# Fitting an antibody to a surface of charges, amides and aromatic rings

The site on this TIGR02450 family Trp-rich protein, from Gammaproteobacteria, poses a mixed chemical problem. Its strands carry both charged and aromatic side chains, and its loops mingle amides with small nonpolar groups. A binder has to cover nonpolar surface while compensating any polar groups it takes out of water.

Target sequence: MRKLNPEKLYHSKWTAAVVQNKQKHFLVTRLIRDDQDNIVACEIEAVINRKSRQIDWRELCDPTCWEQGWQ

Starting antibody Fv: VH: EVQLQESGAELVRPGTSVKMSCKAAGYTSTSSFIGWVKQRPGHGLEWIGDIDLDDGDANYNEKFKGKATLTADTSSSTAYMQLSSLTSEDSALYYCARRKGLMGPYYQYWGQGTLVTVSA VL: DIVMTQSPASLSASVGETVTITCRASENIRNRLTWYQQKQGKSPQLLVYNANILHEGVPSRFSGSGSGTQFSLKINSLQPEDFGSYYCQHTYRLPLTFGTGTKLEIK

A model of the two together, with the target as the first chain:
Amino acid sequence: MRKLNPEKLYHSKWTAAVVQNKQKHFLVTRLIRDDQDNIVACEIEAVINRKSRQIDWRELCDPTCWEQGWQ
Amino acid sequence: EVQLQESGAELVRPGTSVKMSCKAAGYTSTSSFIGWVKQRPGHGLEWIGDIDLDDGDANYNEKFKGKATLTADTSSSTAYMQLSSLTSEDSALYYCARRKGLMGPYYQYWGQGTLVTVSA
Amino acid sequence: DIVMTQSPASLSASVGETVTITCRASENIRNRLTWYQQKQGKSPQLLVYNANILHEGVPSRFSGSGSGTQFSLKINSLQPEDFGSYYCQHTYRLPLTFGTGTKLEIK
Repeated sequence: MRKLNPEKLYHSKWTAAVVQNKQKHFLVTRLIRDDQDNIVACEIEAVINRKSRQIDWRELCDPTCWEQGWQ
Repeated sequence: EVQLQESGAELVRPGTSVKMSCKAAGYTSTSSFIGWVKQRPGHGLEWIGDIDLDDGDANYNEKFKGKATLTADTSSSTAYMQLSSLTSEDSALYYCARRKGLMGPYYQYWGQGTLVTVSA
Repeated sequence: DIVMTQSPASLSASVGETVTITCRASENIRNRLTWYQQKQGKSPQLLVYNANILHEGVPSRFSGSGSGTQFSLKINSLQPEDFGSYYCQHTYRLPLTFGTGTKLEIK
């Protein structure tokens, strides 16, 4: 598991380990906070079609699912 | 922890259709694709396709296009598979499966299987 | 489509023996190879992913190796609970095809 500072995830670039629906490269476009101001999730956007979805930001810590940067 | 609950066994006649469901329970916050897998004795495991629970966008193994139709109800986190024009070749155990996270390299969670028996 | 061929199709072995199951891909899939174990009447269970990474809780007597087109699953010192069927799967591109399967039986 890589260590990430969730406060610095905005605009970070990611590559999916398994390309699905031609969605390989992603950009973090929003940070999502709970009632106690903790970051709990982020929105990621597929570069190819701009499709956005919410994930738990801790998923980005798993190198088997995500590579950091656009590879 | 995510659990996948599949609908019950089906006994159906040739030429008809059947629709089965796969409901995700024990939710994590991560959206995912639900895959479908066919298992027959002597044929191992066959990947049918998958569907995005966020928008219902489906991908199919070419072998199963025209046979299987994948749909989703995103509000209930439920995926469906319909098999049409049933023959004895469609008698099988059908699994749904989900990855840990959106783009994981393996199916971490599996349903218990839906047994379909096509009998005249 | 990428064709995944396992060998042997079936194998008989005794408790305590070491066995090796192979999986061949029809194209280079890098390290995108997953091994599953399926016991009679149960859903498949993850053993190894990315060719050689053991899933959490899998006994260390299991090991995966290989890359490209040739992959192996090795089981050292077989235990009674290891008998069942083994499948490889690639996750390189759609369709995500499975291997033909290997049934491991007690001798």

All structures and binding effects here are computed rather than measured. Numbering runs sequentially along each chain, following no antibody convention. Each step alters the working design, meaning the best one so far, and is compared with it.

## The first two heavy-chain loops and CDR-L3

Step 1 combines heavy-chain D52E with light-chain L94F. Asp52 forms salt bridges with target Lys51 and Arg53, while Leu94 only grazes target Gln20. Provided both substitutions are present, the binder's hold is predicted to tighten, and they enter the working design. Glu52 keeps both bridges, Phe94 rests against Gln20, and heavy-chain Ser31 gains a backbone hydrogen bond with target Gln54. The longer acid or the broader ring could be responsible.

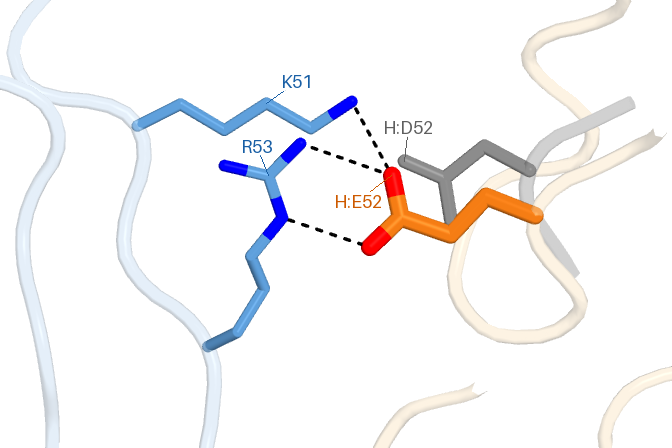
Heavy-chain D52E beside target Lys51 and Arg53, with the old side chain gray, the new one orange and target residues blue. Here and below, any dashes link polar atoms that lie close in one sampled model; only those that persist from model to model count as bonds in the text.

Step 2 tries heavy-chain E52D/N59V. Glu52 pairs with target Lys51 and Arg53, and Asn59 hydrogen-bonds to target Asn21. The variant's predicted affinity decreases sharply, and it is dropped. No reliable bound arrangement emerges. Because the starting design accommodates Asp52, suspicion falls on losing the Asn59 amide, though that change is not tested alone.

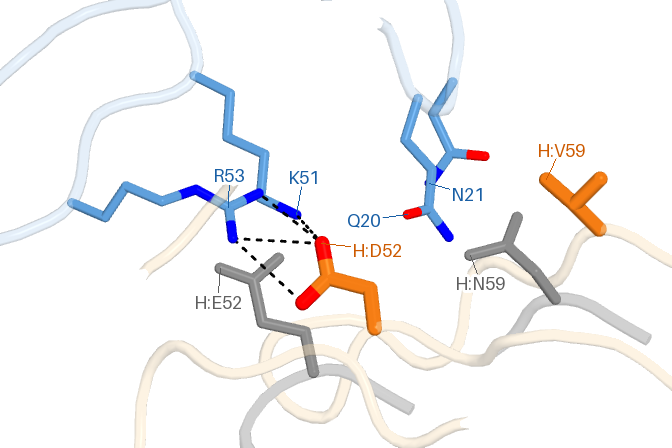
Heavy-chain E52D/N59V with target Gln20, Asn21, Lys51 and Arg53.

Step 3 makes heavy-chain T30N/N59K. Thr30 lies against target Ile55 and Asp56, and Asn59 bonds to target Asn21. When the pair is applied, binding is expected to weaken, so neither is kept. Asn30 still touches Ile55 and hydrogen-bonds to target Gln54, but Lys59 hardly meets the target. The new bond may fail to repay the lost contacts.

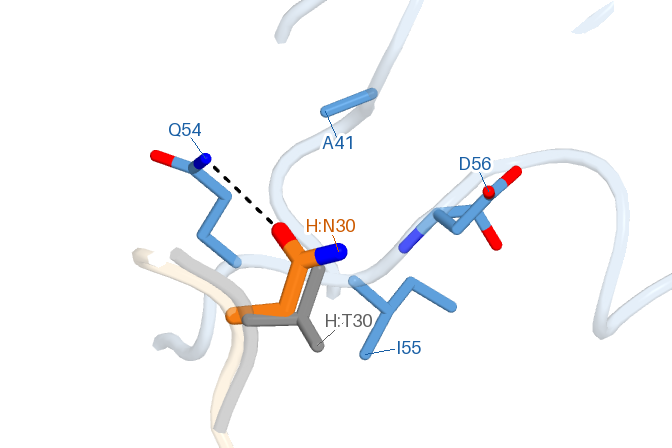
Heavy-chain T30N with target Ala41, Gln54, Ile55 and Asp56.

## CDR-H3 and its surroundings

Step 4 is heavy-chain P105S, at a proline resting on target Thr64. In predicted binding, this is a step backward from the working design, which retains proline. Serine finds no lasting partner and the binder shifts: heavy-chain Leu102 and Met103 gain contacts, while heavy-chain Phe33 and Asp50 lose target Gln20. A small polar side chain probably offers too little nonpolar surface here.

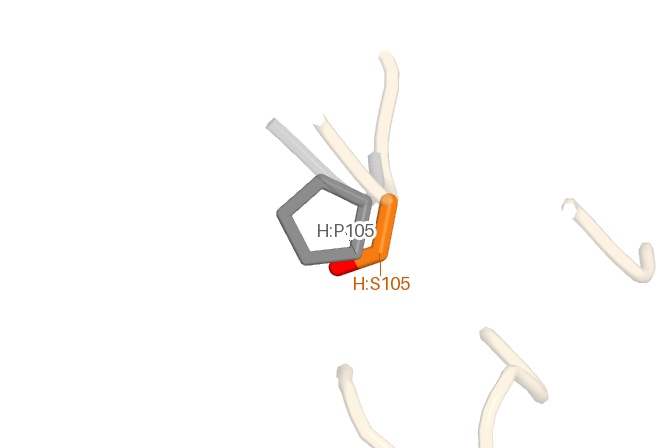
Heavy-chain P105S, with the old binder superimposed on the new pose.

Step 5 introduces heavy-chain L102Y/P105L. Leu102 touches target Arg53 and Ile55 and bonds through its backbone to target Glu59; Pro105 meets target Thr64. With both substitutions present, the modelled hold tightens greatly, and both are carried forward.

The binder settles into a different position. Tyr102 lies against target Gln20, Phe26, Arg53 and Trp66, with backbone hydrogen bonds to Gln20 and Glu59, and Leu105 covers target Val18. An aromatic ring plausibly suits the neighboring rings and arginine's flat charged group, while leucine suits valine. Neither substitution can take sole credit.

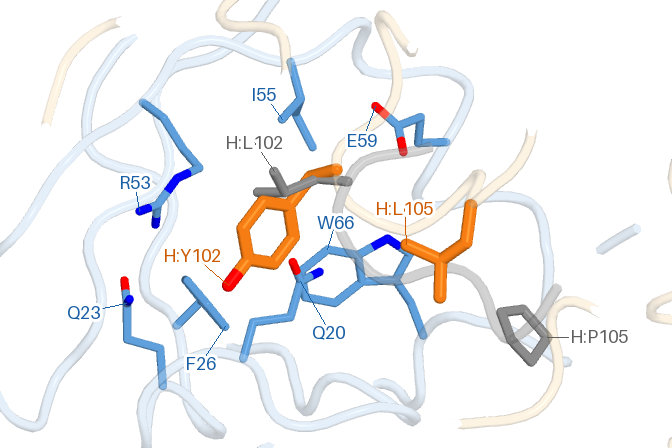
Heavy-chain L102Y/P105L among target residues including Gln20, Phe26, Arg53, Glu59 and Trp66.

Step 6 tests heavy-chain N59W/M103L. Asn59 now bonds to target Gln20. Met103 nestles among target Ala16, Ala17, Val18, Cys65 and Trp66, its backbone bonding to target Glu59. This variant's computed affinity decreases, and it is set aside. Trp59 preserves a bond to Gln20, but Leu103 loses Ala17 and the Glu59 bond. Branched leucine may fit less well than flexible methionine, although tryptophan's bulk could also matter.

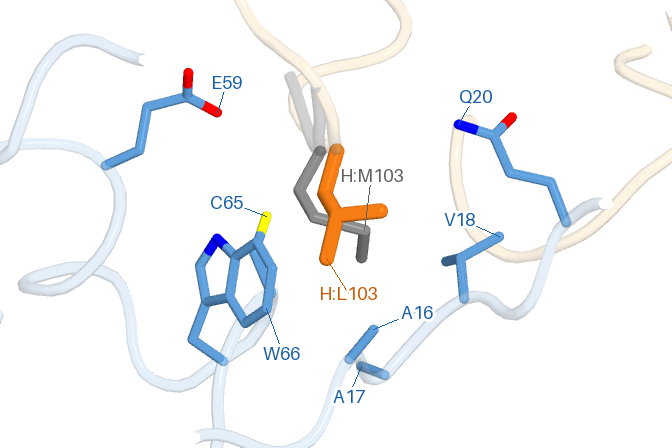
Heavy-chain M103L with target Ala16, Ala17, Val18, Glu59, Cys65 and Trp66.

Step 7 pairs heavy-chain M103V with light-chain R32H. Met103 occupies the same nonpolar patch, and Arg32 leans on target Thr64. When these are applied, the modelled interaction weakens, leaving the working design as it is. Val103 keeps the backbone bond but loses both target alanines, while His32 adds a hydrogen bond to Thr64. Valine may be too short for the patch, but histidine's share is unresolved.

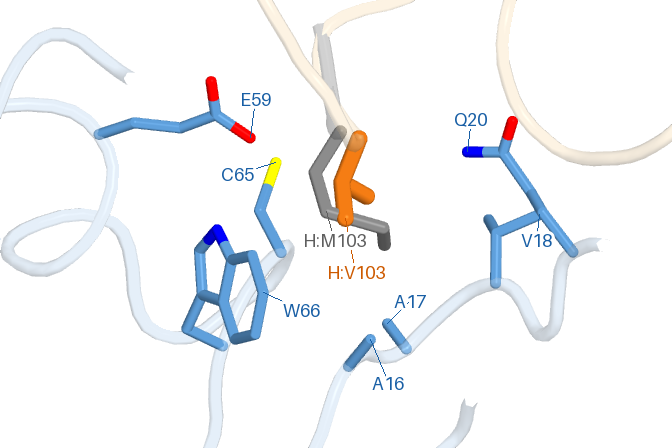
Heavy-chain M103V with target Ala16, Ala17, Val18, Glu59, Cys65 and Trp66.

Step 8 makes heavy-chain G104R, where glycine just brushes target Glu59. In predicted binding, this improves on the working design and is adopted. Arg104 lies against Glu59, while heavy-chain Glu52 loses its packing against target Arg53. Added surface and a positive charge near an acid probably help, although no salt bridge to Glu59 appears.

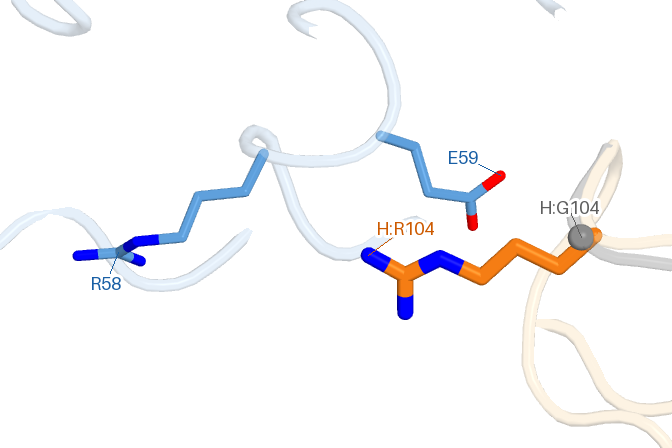
Heavy-chain G104R beside target Arg58 and Glu59.

Step 9 tries heavy-chain N59K/Y102V. Asn59 bonds to target Gln20, and Tyr102 contacts target Gln20, Phe26, Arg53 and Trp66. With this pair present, the hold is predicted to loosen greatly, and it is discarded. Val102 keeps its backbone bonds but trades packing against Gln20 and Phe26 for target Ile44 and Ile55. Lys59 bonds to target Asn21, and heavy-chain Asp55 and Asp57 lose salt bridges. Both removing the ring and adding a cation near those acids could be costly.

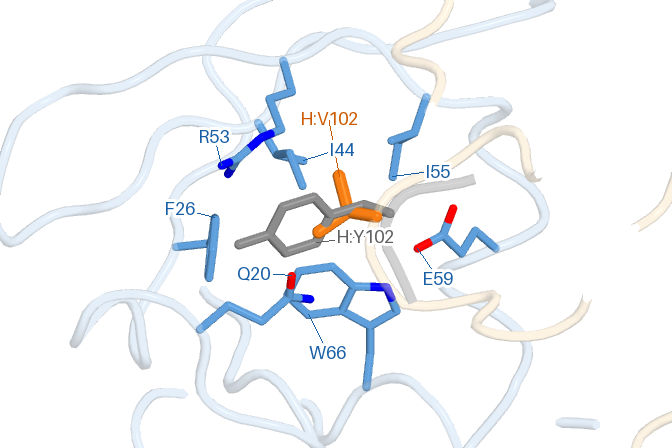
Heavy-chain Y102V with target Gln20, Phe26, Ile44, Arg53, Ile55 and Trp66.

## Charged side chains and the light-chain loops

Step 10 is heavy-chain D55Y, replacing a salt-bridge partner of target Arg53. The variant's predicted affinity is roughly maintained, and Asp55 stays. Tyr55 lies along target Lys51 and Ser52 and hydrogen-bonds to the Ser52 backbone. These contacts, with others gained elsewhere, seem to offset the missing bridge.

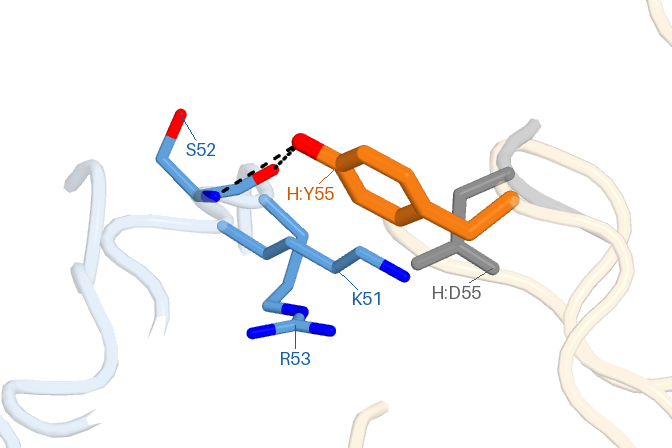
Heavy-chain D55Y beside target Lys51, Ser52 and Arg53.

Step 11 makes light-chain R32V. Arg32 touches target Thr64 and now also bonds to its backbone. When R32V is applied, binding is expected to strengthen, and valine joins the working design. Val32 simply rests on Thr64, so the contacts do not explain the gain. Perhaps a compact, uncharged side chain costs less to immobilize and remove from water.

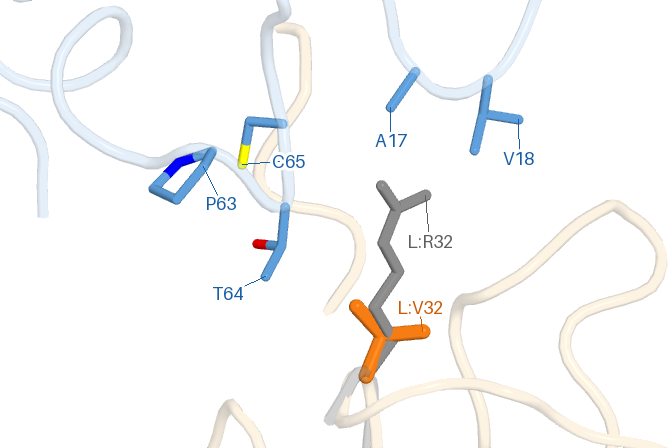
Light-chain R32V with target Ala17, Val18, Pro63, Thr64 and Cys65.

Step 12 tests heavy-chain R99K, at an arginine that hydrogen-bonds to target Gln20. In computed binding, it falls behind the working design and is not kept. Lys99 makes no persistent target contact, and bonds in the first two heavy-chain loops rearrange. Since the charge is conserved, arginine's reach and hydrogen-bonding geometry probably matter.

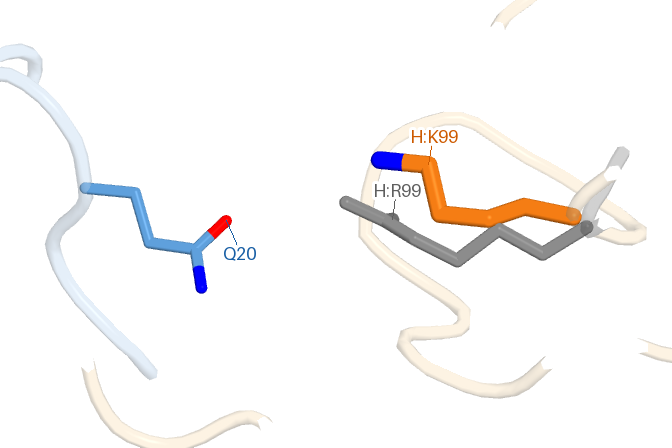
Heavy-chain R99K with target Gln20.

Step 13 combines heavy-chain E52K with light-chain F94Y. Glu52 forms a salt bridge with target Arg53, and Phe94 covers target Val18 and Gln20. With both present, the predicted hold loosens drastically, and neither is retained. The variant cannot be placed on the target with confidence. Repulsion between Lys52 and the basic target strand is plausible, but tyrosine may contribute too.

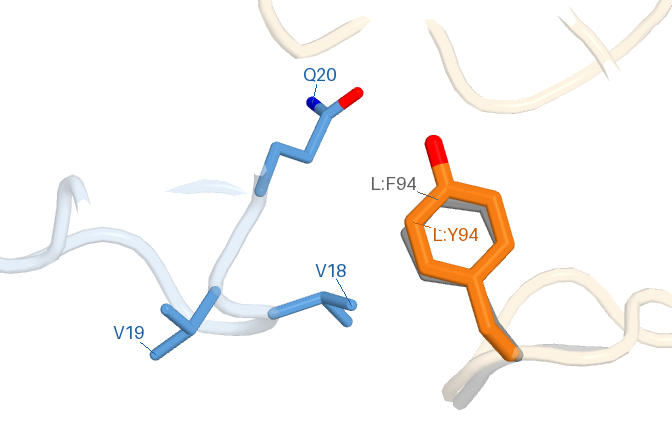
Light-chain F94Y, overlaid on the earlier design's pose, with target Val18, Val19 and Gln20.

Step 14 makes light-chain R30G/F94Y. Arg30 only skims target Pro63 and Thr64, while Phe94 sits against target Val18 and Gln20. The variant's modelled affinity decreases steeply, and it is dropped. Gly30 has no stable contact. Tyr94 keeps the ring's packing and bonds to Gln20, but heavy-chain Asn59 and Asp57 lose their bonds to target Gln20 and Asn21, respectively. The hydroxyl may disrupt that network, or glycine may make its loop too mobile.

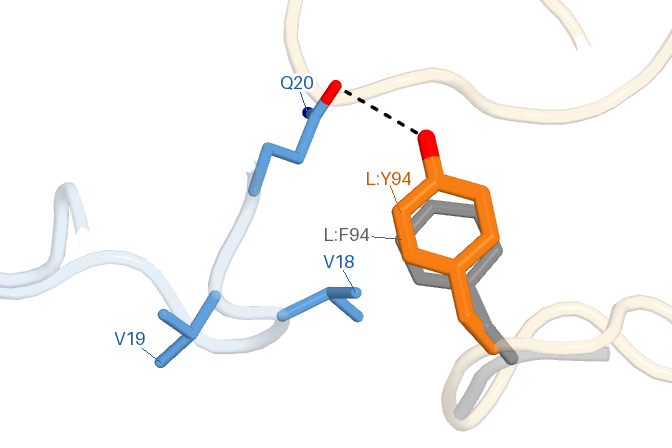
Light-chain F94Y with target Val18, Val19 and Gln20.

Step 15 pairs heavy-chain R104P with light-chain F94K. Arg104 contacts target Glu59, and Phe94 contacts target Val18 and Gln20. When these are applied, binding is predicted to weaken, so the working design stands. Pro104 touches target Glu59 and Cys65. Lys94 bonds to Gln20 but gives up Val18, and the same heavy-chain Asn59 and Asp57 bonds disappear. This again suggests a competing hydrogen-bond donor at position 94, though proline's effect cannot be separated.

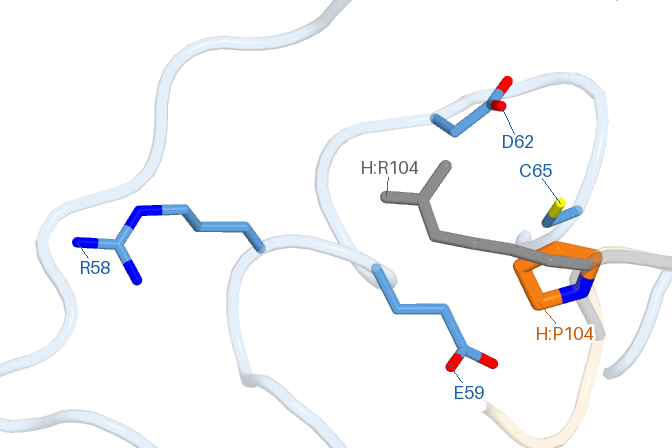
Heavy-chain R104P with target Arg58, Glu59, Asp62 and Cys65.

## The whole interface

The best design overall comes from step 11 and carries heavy-chain D52E/L102Y/G104R/P105L with light-chain R32V/L94F. Its interface is modelled with confidence, and its predicted binding is far better than the starting design's.

Final sequence: VH: EVQLQESGAELVRPGTSVKMSCKAAGYTSTSSFIGWVKQRPGHGLEWIGDIELDDGDANYNEKFKGKATLTADTSSSTAYMQLSSLTSEDSALYYCARRKGYMRLYYQYWGQGTLVTVSA VL: DIVMTQSPASLSASVGETVTITCRASENIRNVLTWYQQKQGKSPQLLVYNANILHEGVPSRFSGSGSGTQFSLKINSLQPEDFGSYYCQHTYRFPLTFGTGTKLEIK

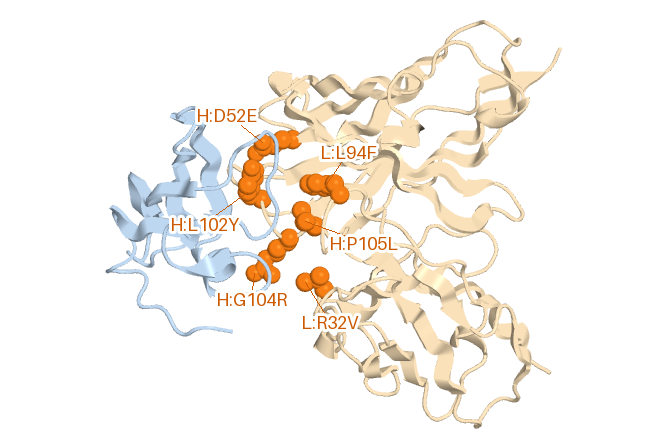
The final complex, with the target pale blue, the binder pale orange and side chains that differ from the start as orange spheres.

The predictions favor an interface centered on heavy-chain CDR-H3: an aromatic residue at 102 against target Phe26, Arg53 and Trp66, flexible methionine at 103 reaching target Ala16 and Ala17, and a nonpolar residue at 105 on target Val18. Most of that evidence comes from paired substitutions. Single substitutions support heavy-chain Arg99 bonding to target Gln20, heavy-chain Arg104 beside target Glu59, and compact light-chain Val32 on target Thor64.

Around this center, they favor heavy-chain acids facing target Lys51 and Arg53, although position 55 also tolerates tyrosine. Target Gln20 appears best served by heavy-chain Asn59 and the nonpolar ring of light-chain Phe94. The changes to avoid, on these predictions, are reversing the charge at heavy-chain 52, replacing the amide at 59, shrinking 102, branching 103, placing serine at 105, and adding a hydrogen-bond donor at light-chain 94, where a new bond may displace existing ones.